# Shaping a minibinder for molybdopterin-guanine dinucleotide biosynthesis protein B

The starting design is a 71-residue minibinder against molybdopterin-guanine dinucleotide biosynthesis protein B from Bacillaceae. Its first and third strands pair with target strands, and its helix rests on a largely hydrophobic surface.

Target: MALGRAMKLLQIVGFSNSGKTTLIEKALQYMVEKGLSVATIKHHGHGKKLLALDTGKDSHRYREAGAVGSAVAASETLQLQVQKKEPWSAEEILSIYEKLDLDGVLIEGFKQEPFPKIAMIRHTEDLTMFEGMENLQAVIYWEAIDGLEKKGISFFHIKEEQAYLEWMYQQLEAKHE

Starting design: SIRITINADDDRIVDIIRFIVVIFARRLLRRRRRRSGGDDDSSRDVVVVAPVDDGDDDDGRNLLRIIIKAV

Computed backbone of the complex, before any changes:
């Protein structure tokens, strides 16, 4: 029975504009500098397009025919972009990564999934949307929150960057029991 | 550089992507794992996946971007 090395997962959840993308970028840099191999899964994003896949009518036709995309491999990089007819599931994406011998995966969103997660909360009233989530491990908050205490959950203020980046690193570096 | 255009049914695309990703990653890992005793700094099998700008497509859930970059 070949149980491969366990790939650690950490979800980052929060509303738009809560700082998730910035956190993931900083955590990735922090983890890479400390020697981890880490992949990301991004539910929704902004940025430049790798390929001009969407020309309106053409994009619609390709979507009805199935998946469309491209891969560009250079000396030290692979960039791949694929649009499917149906949404990508976390399971499909993780199955791609499981062959790469990664230390971990940072997952933006997919909050209905049961993986360990950290929530980013910009406003106090947002806490109720996240505090009941399965496997919530930590909260990063912008505004001070009264009664900010719950067994088994770590709380970090947004300014405590070194602390929560180190915490996240430890989640992916930790030896599984 | 090598450029590949992909057109496939949804149910085959995952396997195609796995194939591409594994081939590329193994080439990177092969360079790093020859006699790891002499290599520096690699935790030696490190494949760094760093985010680059994702597309700005608002279709989010249907679009997958993977960027693999060797350190």
């Amino acid at each position: 029975m070949a149980l491969g090395r366990a790939m650690k997962l950490l979800q980052i959840v929060g509303f738009s504009n809560s700082g998730k993308t910035t956190l993931i970028e900083k955590a990735l840099q922090y983890m890479v500098e400390k020697g981890l191999s880490v992949a990301t899964i991004k539910h929704h994003g902004h940025g430049k397009k790798l390929l001009a896949l969407d020309t309106g009518k053409d994009s619609h036709r390709y979507r009805e025919a199935g998946a469309v995309g491209s891969a560009v491999a250079a000396s030290e990089t692979l960039q791949l972009q694929v649009q499917k007819k149906e949404p990508w599931s976390a399971e499909e994406i993780l199955s791609i990564y499981e062959k790469l011998d990664l230390d971990g995966v940072l997952i933006e969103g997919f909050k209905q999934e049961p993986f360990p997660k950290i929530a980013m909360i910009r406003h106090t009233e947002d806490l109720t949307m996240f505090e009941g989530m399965e496997n919530l491990q930590a909260v990063i908050y912008w505004e001070a929150i009264d009664g900010l205490e719950k067994k088994g959950i770590s709380f970090f203020h947004i300014k405590e960057e070194q602390a929560y980046l180190e915490w996240m690193y430890q989640q992916l570096e930790a030896k599984h029991e | 550089s090598i450029r590949i255009t992909i057109n496939a049914d949804d149910d085959r695309i995952v396997d195609i992507i796995r194939f591409i990703v594994v081939i590329f990653a193994r080439r990177l890992l092969r360079r790093r794992r020859r006699r790891s005793g002499g290599d520096d700094d690699s935790s030696r099998d490190v494949v760094v996946v760093a985010p680059v700008d994702d597309g700005d497509d608002d279709d989010g859930r249907n679009l997958l971007r993977i960027i693999i970059k060797a350190v």

All structures and binding effects here are computed and scored by a model, not measured. Each variant makes replacements in the working design, the best binder so far, and is compared with it.

## p.Ile4Val/p.Asp57Asn

What comes of trimming strand 1 and removing a charge from strand 2?

Prediction: Predicted affinity is essentially unchanged. Valine keeps the backbone hydrogen bond to target Ala71, and neither residue at binder position 57 makes a lasting contact.

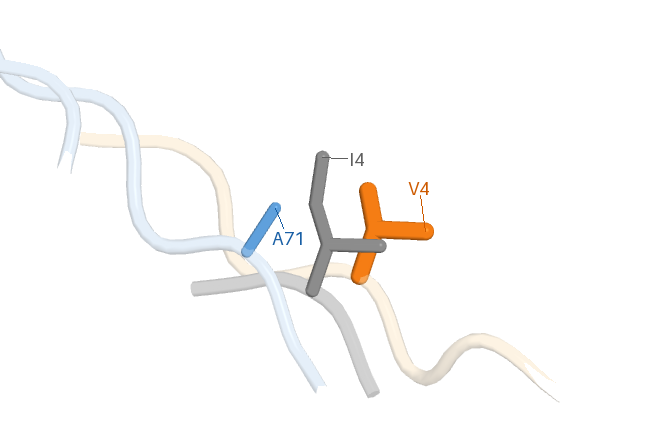
p.Ile4Val beside target Ala71, with the old side chain gray, the new orange and target residues blue. Here and below, any dashes link polar atoms that lie close in one sampled model; some don't hold up in repeat predictions, and the text doesn't count them.

## p.Asp56Gly/p.Ile68Thr

How do glycine in strand 2 and threonine in strand 3 fare?

Prediction: Predicted affinity decreases sharply, and the binder cannot be placed reliably. Binder Asp56 originally touches target His46, and binder Ile68 lies against target Leu78. Greater flexibility or poorer hydrophobic packing could be responsible.

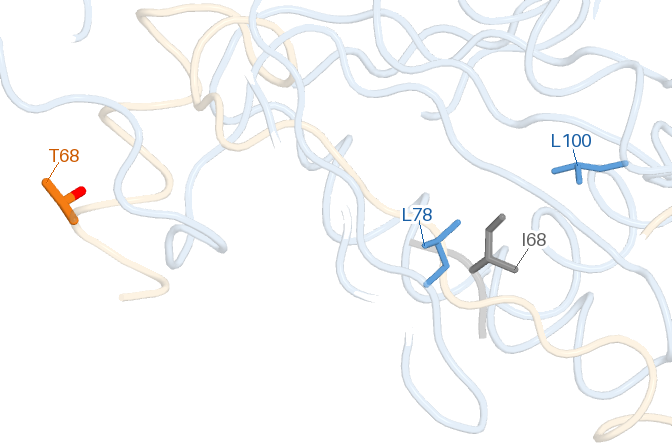
p.Ile68Thr laid onto the earlier pose, near target Leu78 and Leu100.

## p.Ile4Val/p.Asp54Val/p.Asp57Asn

What if a strand 2 valine joins the first pair of replacements?

Prediction: Predicted affinity increases, and this becomes the working design. Binder Asp54 only grazes a target loop, whereas valine forms backbone hydrogen bonds with target Lys42 and His44 and nestles against target His43, Trp88, Ile93 and Phe110. Binder Asn57 bonds to target Gln83. Since the other two replacements are neutral together, the gain points to valine, which probably suits this aromatic pocket better than a carboxylate.

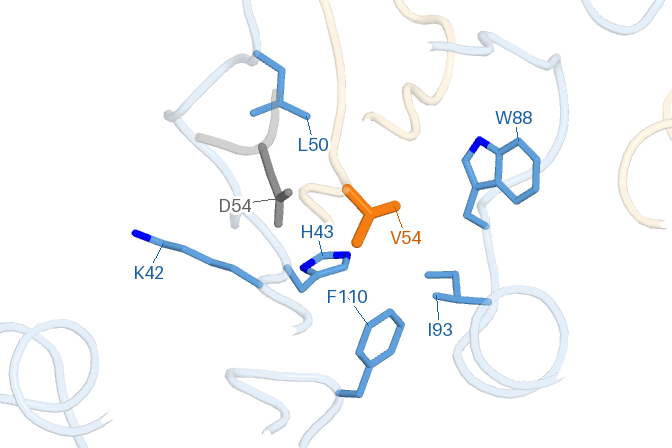
p.Asp54Val near target His43, Trp88, Ile93 and Phe110, with the old binder laid onto the new pose.

## p.Asp59Tyr/p.Asn62Trp

What do aromatic residues do in strand 3 and the preceding loop?

Prediction: They are predicted to diminish binding. Tyrosine gains a hydrogen bond to target Glu64, but tryptophan lacks asparagine's bond to the backbone of target Lys85. That loss, or the added bulk, may outweigh the gain.

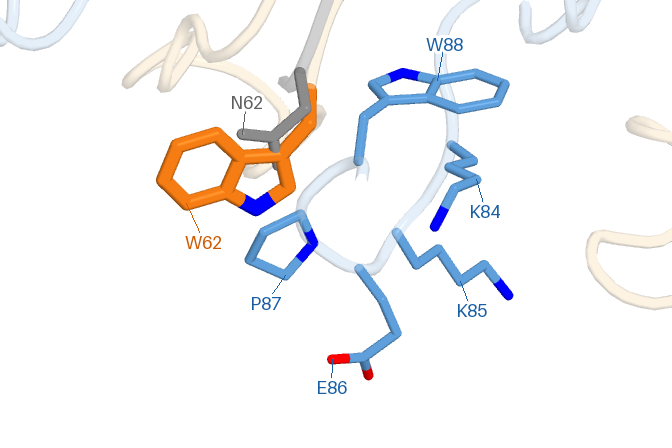
p.Asn62Trp beside target Lys84 through Trp88.

## p.Arg3Phe/p.Phe24Ile

What if strand 1 gains a ring and the helix loses one?

Prediction: The variant is inferior by the score. Binder position 3 still touches target Val72. Isoleucine keeps target Leu78 and reaches target Ala73, but gives up target Glu76 and Thr77. Its branched shape may fit the helix less well, though neither replacement is tested alone.

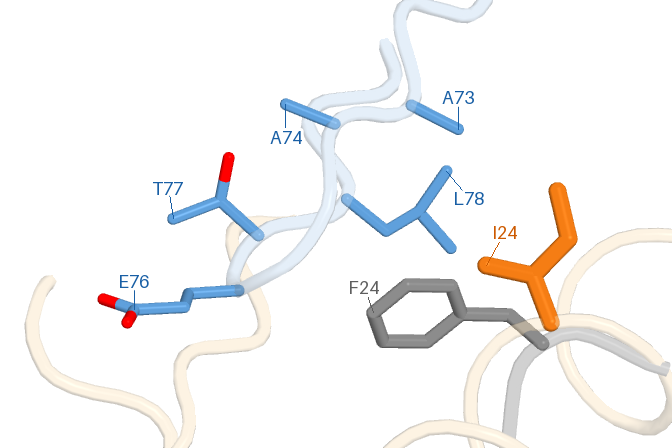
p.Phe24Ile near target Ala73, Glu76, Thr77 and Leu78.

## p.Asn62Leu/p.Ile68Ser

How does strand 3 respond to leucine near its start and serine near its end?

Prediction: The pair is predicted to destabilize the complex severely, leaving no dependable pose. Leucine cannot reproduce asparagine's side-chain hydrogen bond to target Lys85, and serine offers target Leu78 little hydrophobic surface. Either could matter.

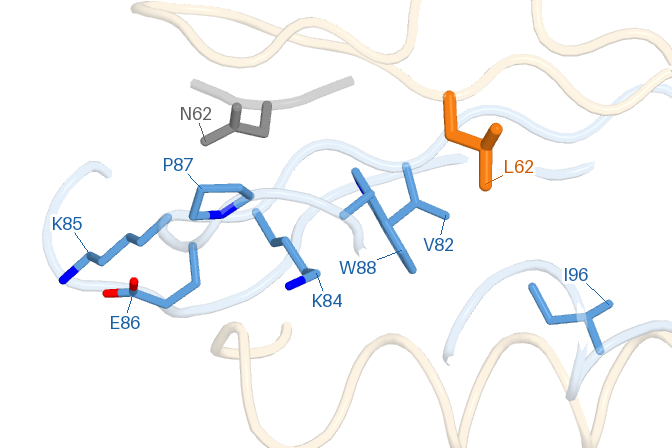
p.Asn62Leu laid onto the earlier pose, beside target Lys84 through Trp88.

## p.Asn62Ser/p.Ala70Val

What about serine early in strand 3 and valine at its end?

Prediction: These are predicted to boost binding and are carried forward. Serine's side chain bonds to the backbone of target Trp88, where asparagine's reaches target Lys85, suggesting that a small polar group fits here. Valine turns a glancing contact with target Glu76 into a backbone hydrogen bond. Binder Arg18 also gains a salt bridge to target Glu98, so the source of the improvement is uncertain.

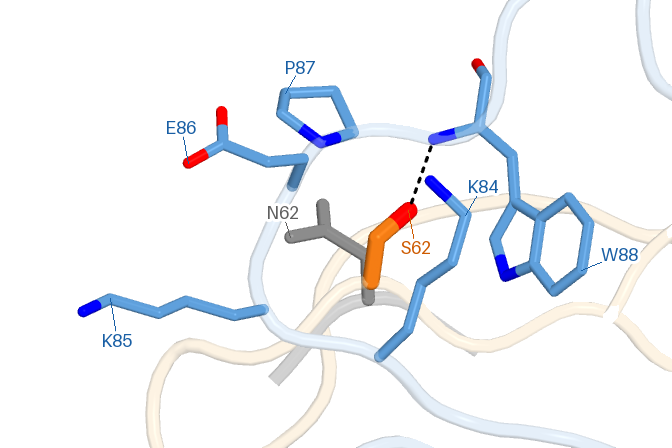
p.Asn62Ser beside target Lys84 through Trp88.

## p.Asn7Asp/p.Ile20Asn/p.Val49Thr/p.Leu63Ile

What follows from added polarity and a reshaped strand 3 side chain?

Prediction: Predicted affinity decreases greatly. In the helix, asparagine largely loses isoleucine's packing against target Leu78 and Leu80. In strand 2, threonine loses target Leu28. Binder Ile63 keeps target Leu50 but changes its other neighbours, while loop position 7 stays peripheral. Lost hydrophobic contact is a plausible cause.

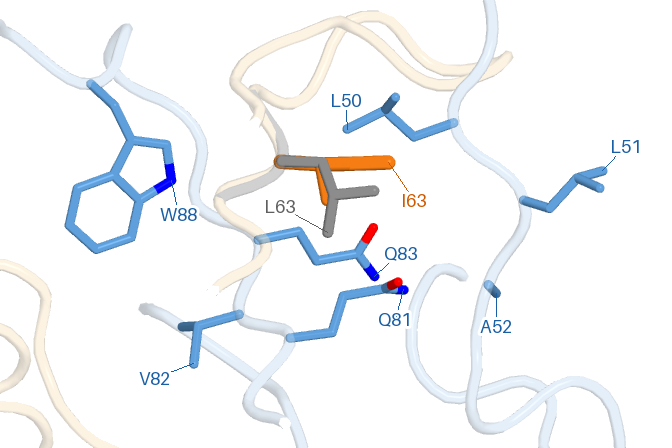
p.Leu63Ile near target Leu50, Leu51, Ala52, Gln81 and Gln83.

## p.Arg27Leu/p.Val52Thr/p.Leu64Pro

How does leucine in the helix combine with threonine and proline in the strands?

Prediction: The variant is far inferior by the score, with no trustworthy placement. Proline lacks the amide hydrogen for strand pairing, so it probably disrupts binder Leu64's pairing with target Val82. Threonine adds a hydroxyl where valine meets target Ile41 and Tyr97. Binder Arg27 scarcely contacts the target to begin with.

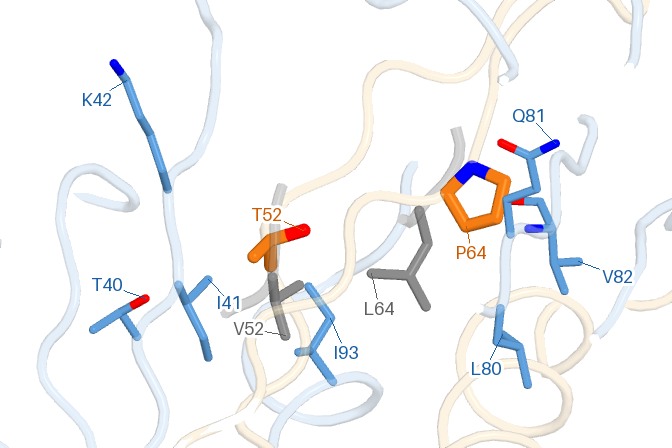
p.Val52Thr/p.Leu64Pro laid onto the earlier pose, near target Thr40, Ile41, Lys42 and Val82.

## p.Phe24Leu/p.Pro51Glu/p.Asp56Val/p.Ile66Leu

What happens when two leucines arrive and strand 2 loses a proline and an aspartate?

Prediction: The set is predicted to stabilize the complex and becomes the working design. Binder Leu24 still meets target Ala73 and Leu78, binder Val56 and Leu66 keep pairing with target Leu50 and Leu80 respectively, and glutamate only brushes the surface. The contacts do not explain the gain, though removing proline may favor a regular strand.

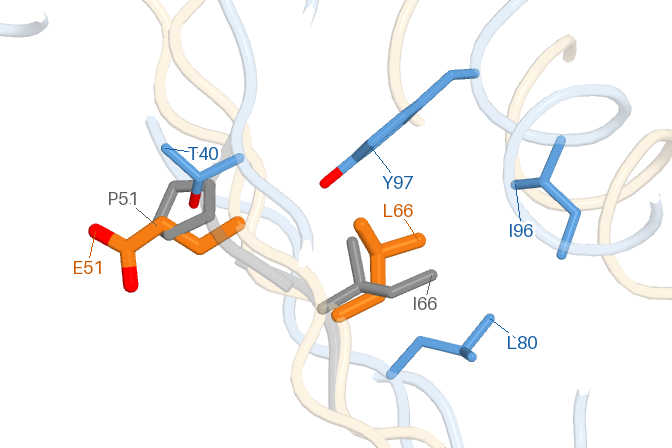
p.Ile66Leu/p.Pro51Glu near target Thr40, Leu80, Ile96 and Tyr97.

## p.Asn7Phe/p.Arg18Ile/p.Ile68Val

What if the first loop and helix become more hydrophobic while a strand 3 side chain shrinks?

Prediction: Predicted affinity holds steady. Phenylalanine settles against target Gly66 and Ala67, isoleucine loses both arginine's salt bridge to target Glu98 and its like-charge approach to target Lys99, and valine keeps target Leu78 but not Leu100. These effects may cancel.

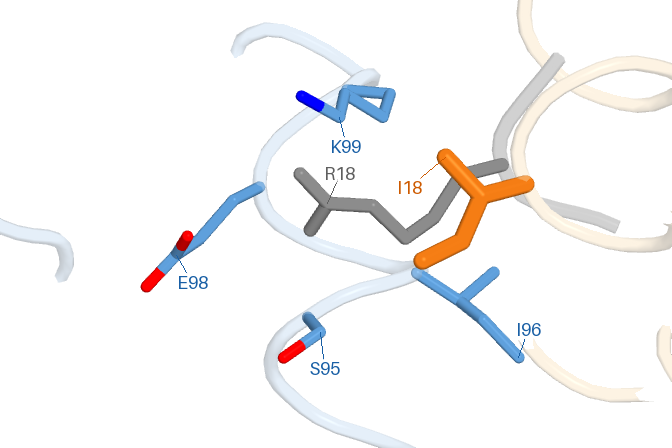
p.Arg18Ile near target Ser95, Ile96, Glu98 and Lys99.

## p.Thr5His/p.Asn7Phe/p.Asp40Pro/p.Ile68Val

How do that phenylalanine and valine fare alongside a strand 1 histidine and a loop proline?

Prediction: The variant is comparable by the score. Histidine and phenylalanine reach target Tyr62, while proline makes no stable contact. Binder Val68 touches target Leu78 and Leu100, suggesting that a smaller hydrophobic residue suffices.

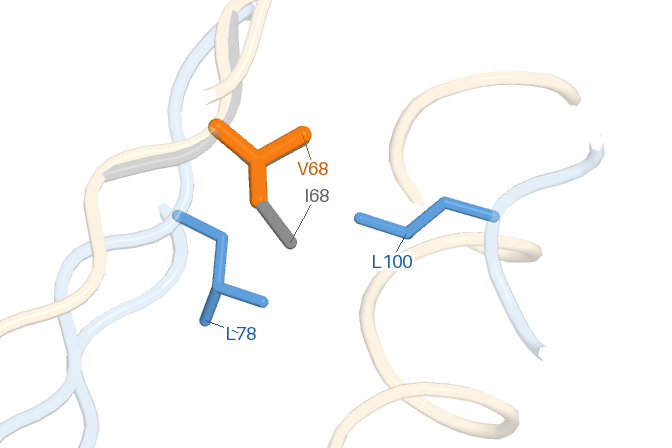
p.Ile68Val beside target Leu78 and Leu100.

## p.Leu28Ala/p.Ser62Pro/p.Leu63Gln

What results from alanine in the helix, with proline and glutamine in strand 3?

Prediction: Modelled binding stays about level. Alanine loses target Thr77 and Leu78. Proline gives up serine's hydrogen bonds to target Trp88 but still pairs with target Lys84. Glutamine's new bond to target Gln81 may help compensate.

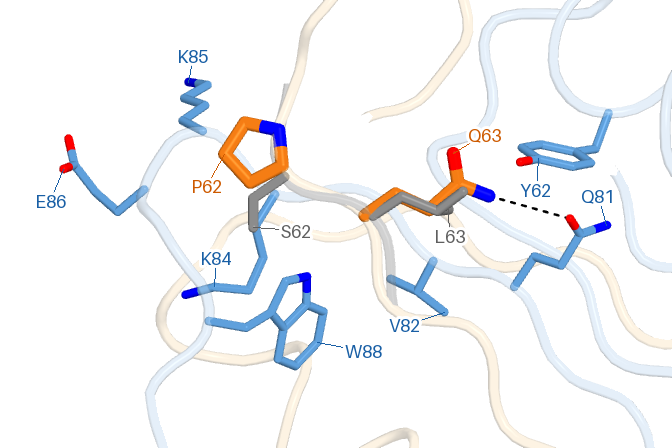
p.Ser62Pro/p.Leu63Gln near target Gln81, Lys84 and Trp88.

## p.Val14Tyr/p.Arg26Tyr/p.Val49Ile

What is the effect of two helix tyrosines and a strand 2 isoleucine?

Prediction: They are predicted to diminish binding greatly. Binder Tyr14 adds a hydrogen bond to target Ser95, but binder Ile49 loses target Leu28, binder Arg18 loses its salt bridge, and binder Tyr26 finds no lasting partner. Extra bulk at either former valine may disturb the fit.

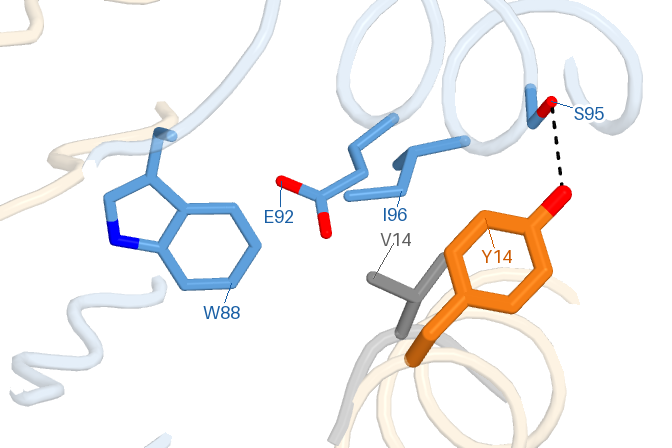
p.Val14Tyr near target Trp88, Glu92, Ser95 and Ile96.

## p.Val47Pro/p.Arg65Gln

What do proline early in strand 2 and glutamine in strand 3 change?

Prediction: Predicted affinity is much the same. Proline retains target Gly35 but loses target Leu36. Glutamine preserves arginine's contacts with target Leu50 and Leu53 and its bond to the backbone of target Leu51, so the charge appears dispensable.

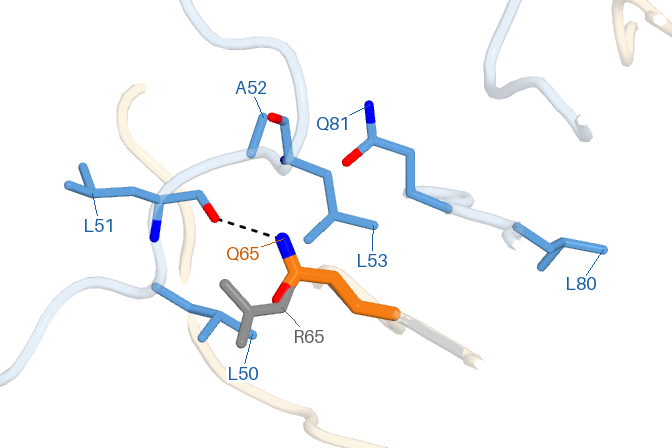
p.Arg65Gln beside target Leu50 through Leu53.

## p.Arg18Trp/p.Val52Trp/p.Val70Lys

What if tryptophans enter the helix and strand 2, and lysine ends strand 3?

Prediction: Predicted affinity decreases steeply. Binder Trp52 takes the pocket previously held by binder Val54, pairing with target Lys42 and His44 instead of Thr40 and Lys42, which suggests a slipped strand. Binder Trp18 loses the salt bridge and the packing against target Ser95 and Ile96. Lysine keeps the backbone bond to target Glu76.

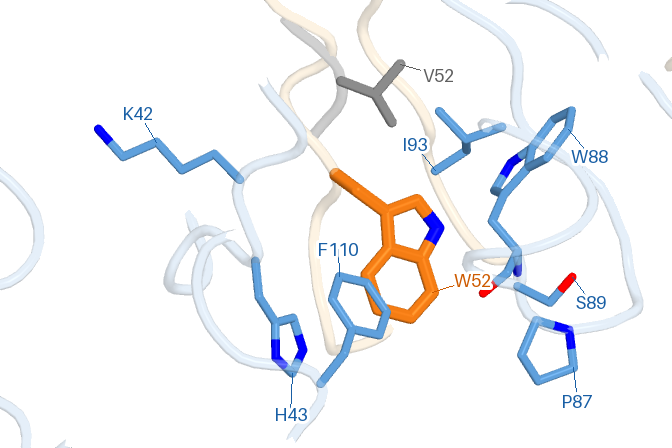
p.Val52Trp near target His43, Trp88, Ile93 and Phe110, with the old binder laid onto the new pose.

## p.Thr5His/p.Arg65Gln

How do the strand 1 histidine and strand 3 glutamine behave together?

Prediction: Computed binding hardly moves. Histidine, like threonine, only skims target Gly69 and Ser70. Glutamine again keeps the bond to target Leu51, while trading contact with target Ala52 for Gln81.

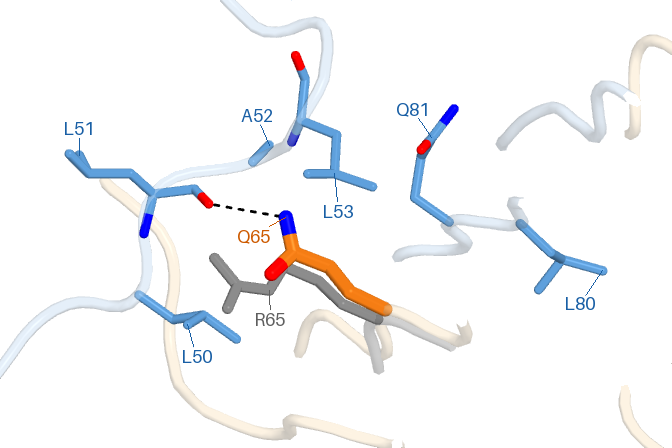
p.Arg65Gln near target Leu50 through Leu53 and Gln81.

## The design and its target

The overall best design, far superior to the start by the score, carries p.Ile4Val/p.Phe24Leu/p.Pro51Glu/p.Asp54Val/p.Asp56Val/p.Asp57Asn/p.Asn62Ser/p.Ile66Leu/p.Ala70Val.

Final design: SIRVTINADDDRIVDIIRFIVVILARRLLRRRRRRSGGDDDSSRDVVVVAEVDVGVNDDGRSLLRLIIKVV

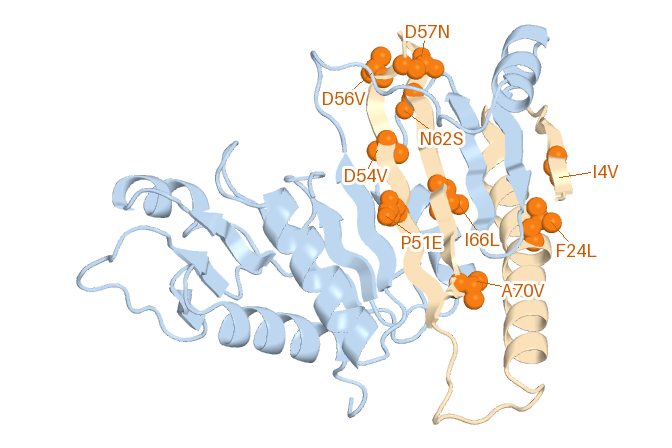
The final complex, with the target pale blue, the binder pale orange and side chains that differ from the start as orange spheres.

The predictions favor backbone pairing along all three binder strands, supported by compact hydrophobic side chains. The clearest case is binder Val54, against target Trp88, Ile93 and Phe110. Binder Val49, Val52, Leu64, Leu66 and Ile68 extend the packing, while helix residues Ile13, Ile17, Val21 and Leu24 cover the surface around target Leu78, Leu80, Val82 and Leu100. Binder position 62 appears to suit a small residue, 65 accepts arginine or glutamine, and 68 accepts isoleucine or valine.

Judging from combined replacements, the predictions disfavor polar residues at binder positions 20, 49, 52 and 68, large aromatics at 14, 52 and 62, and proline in the middle of the paired strand at 64.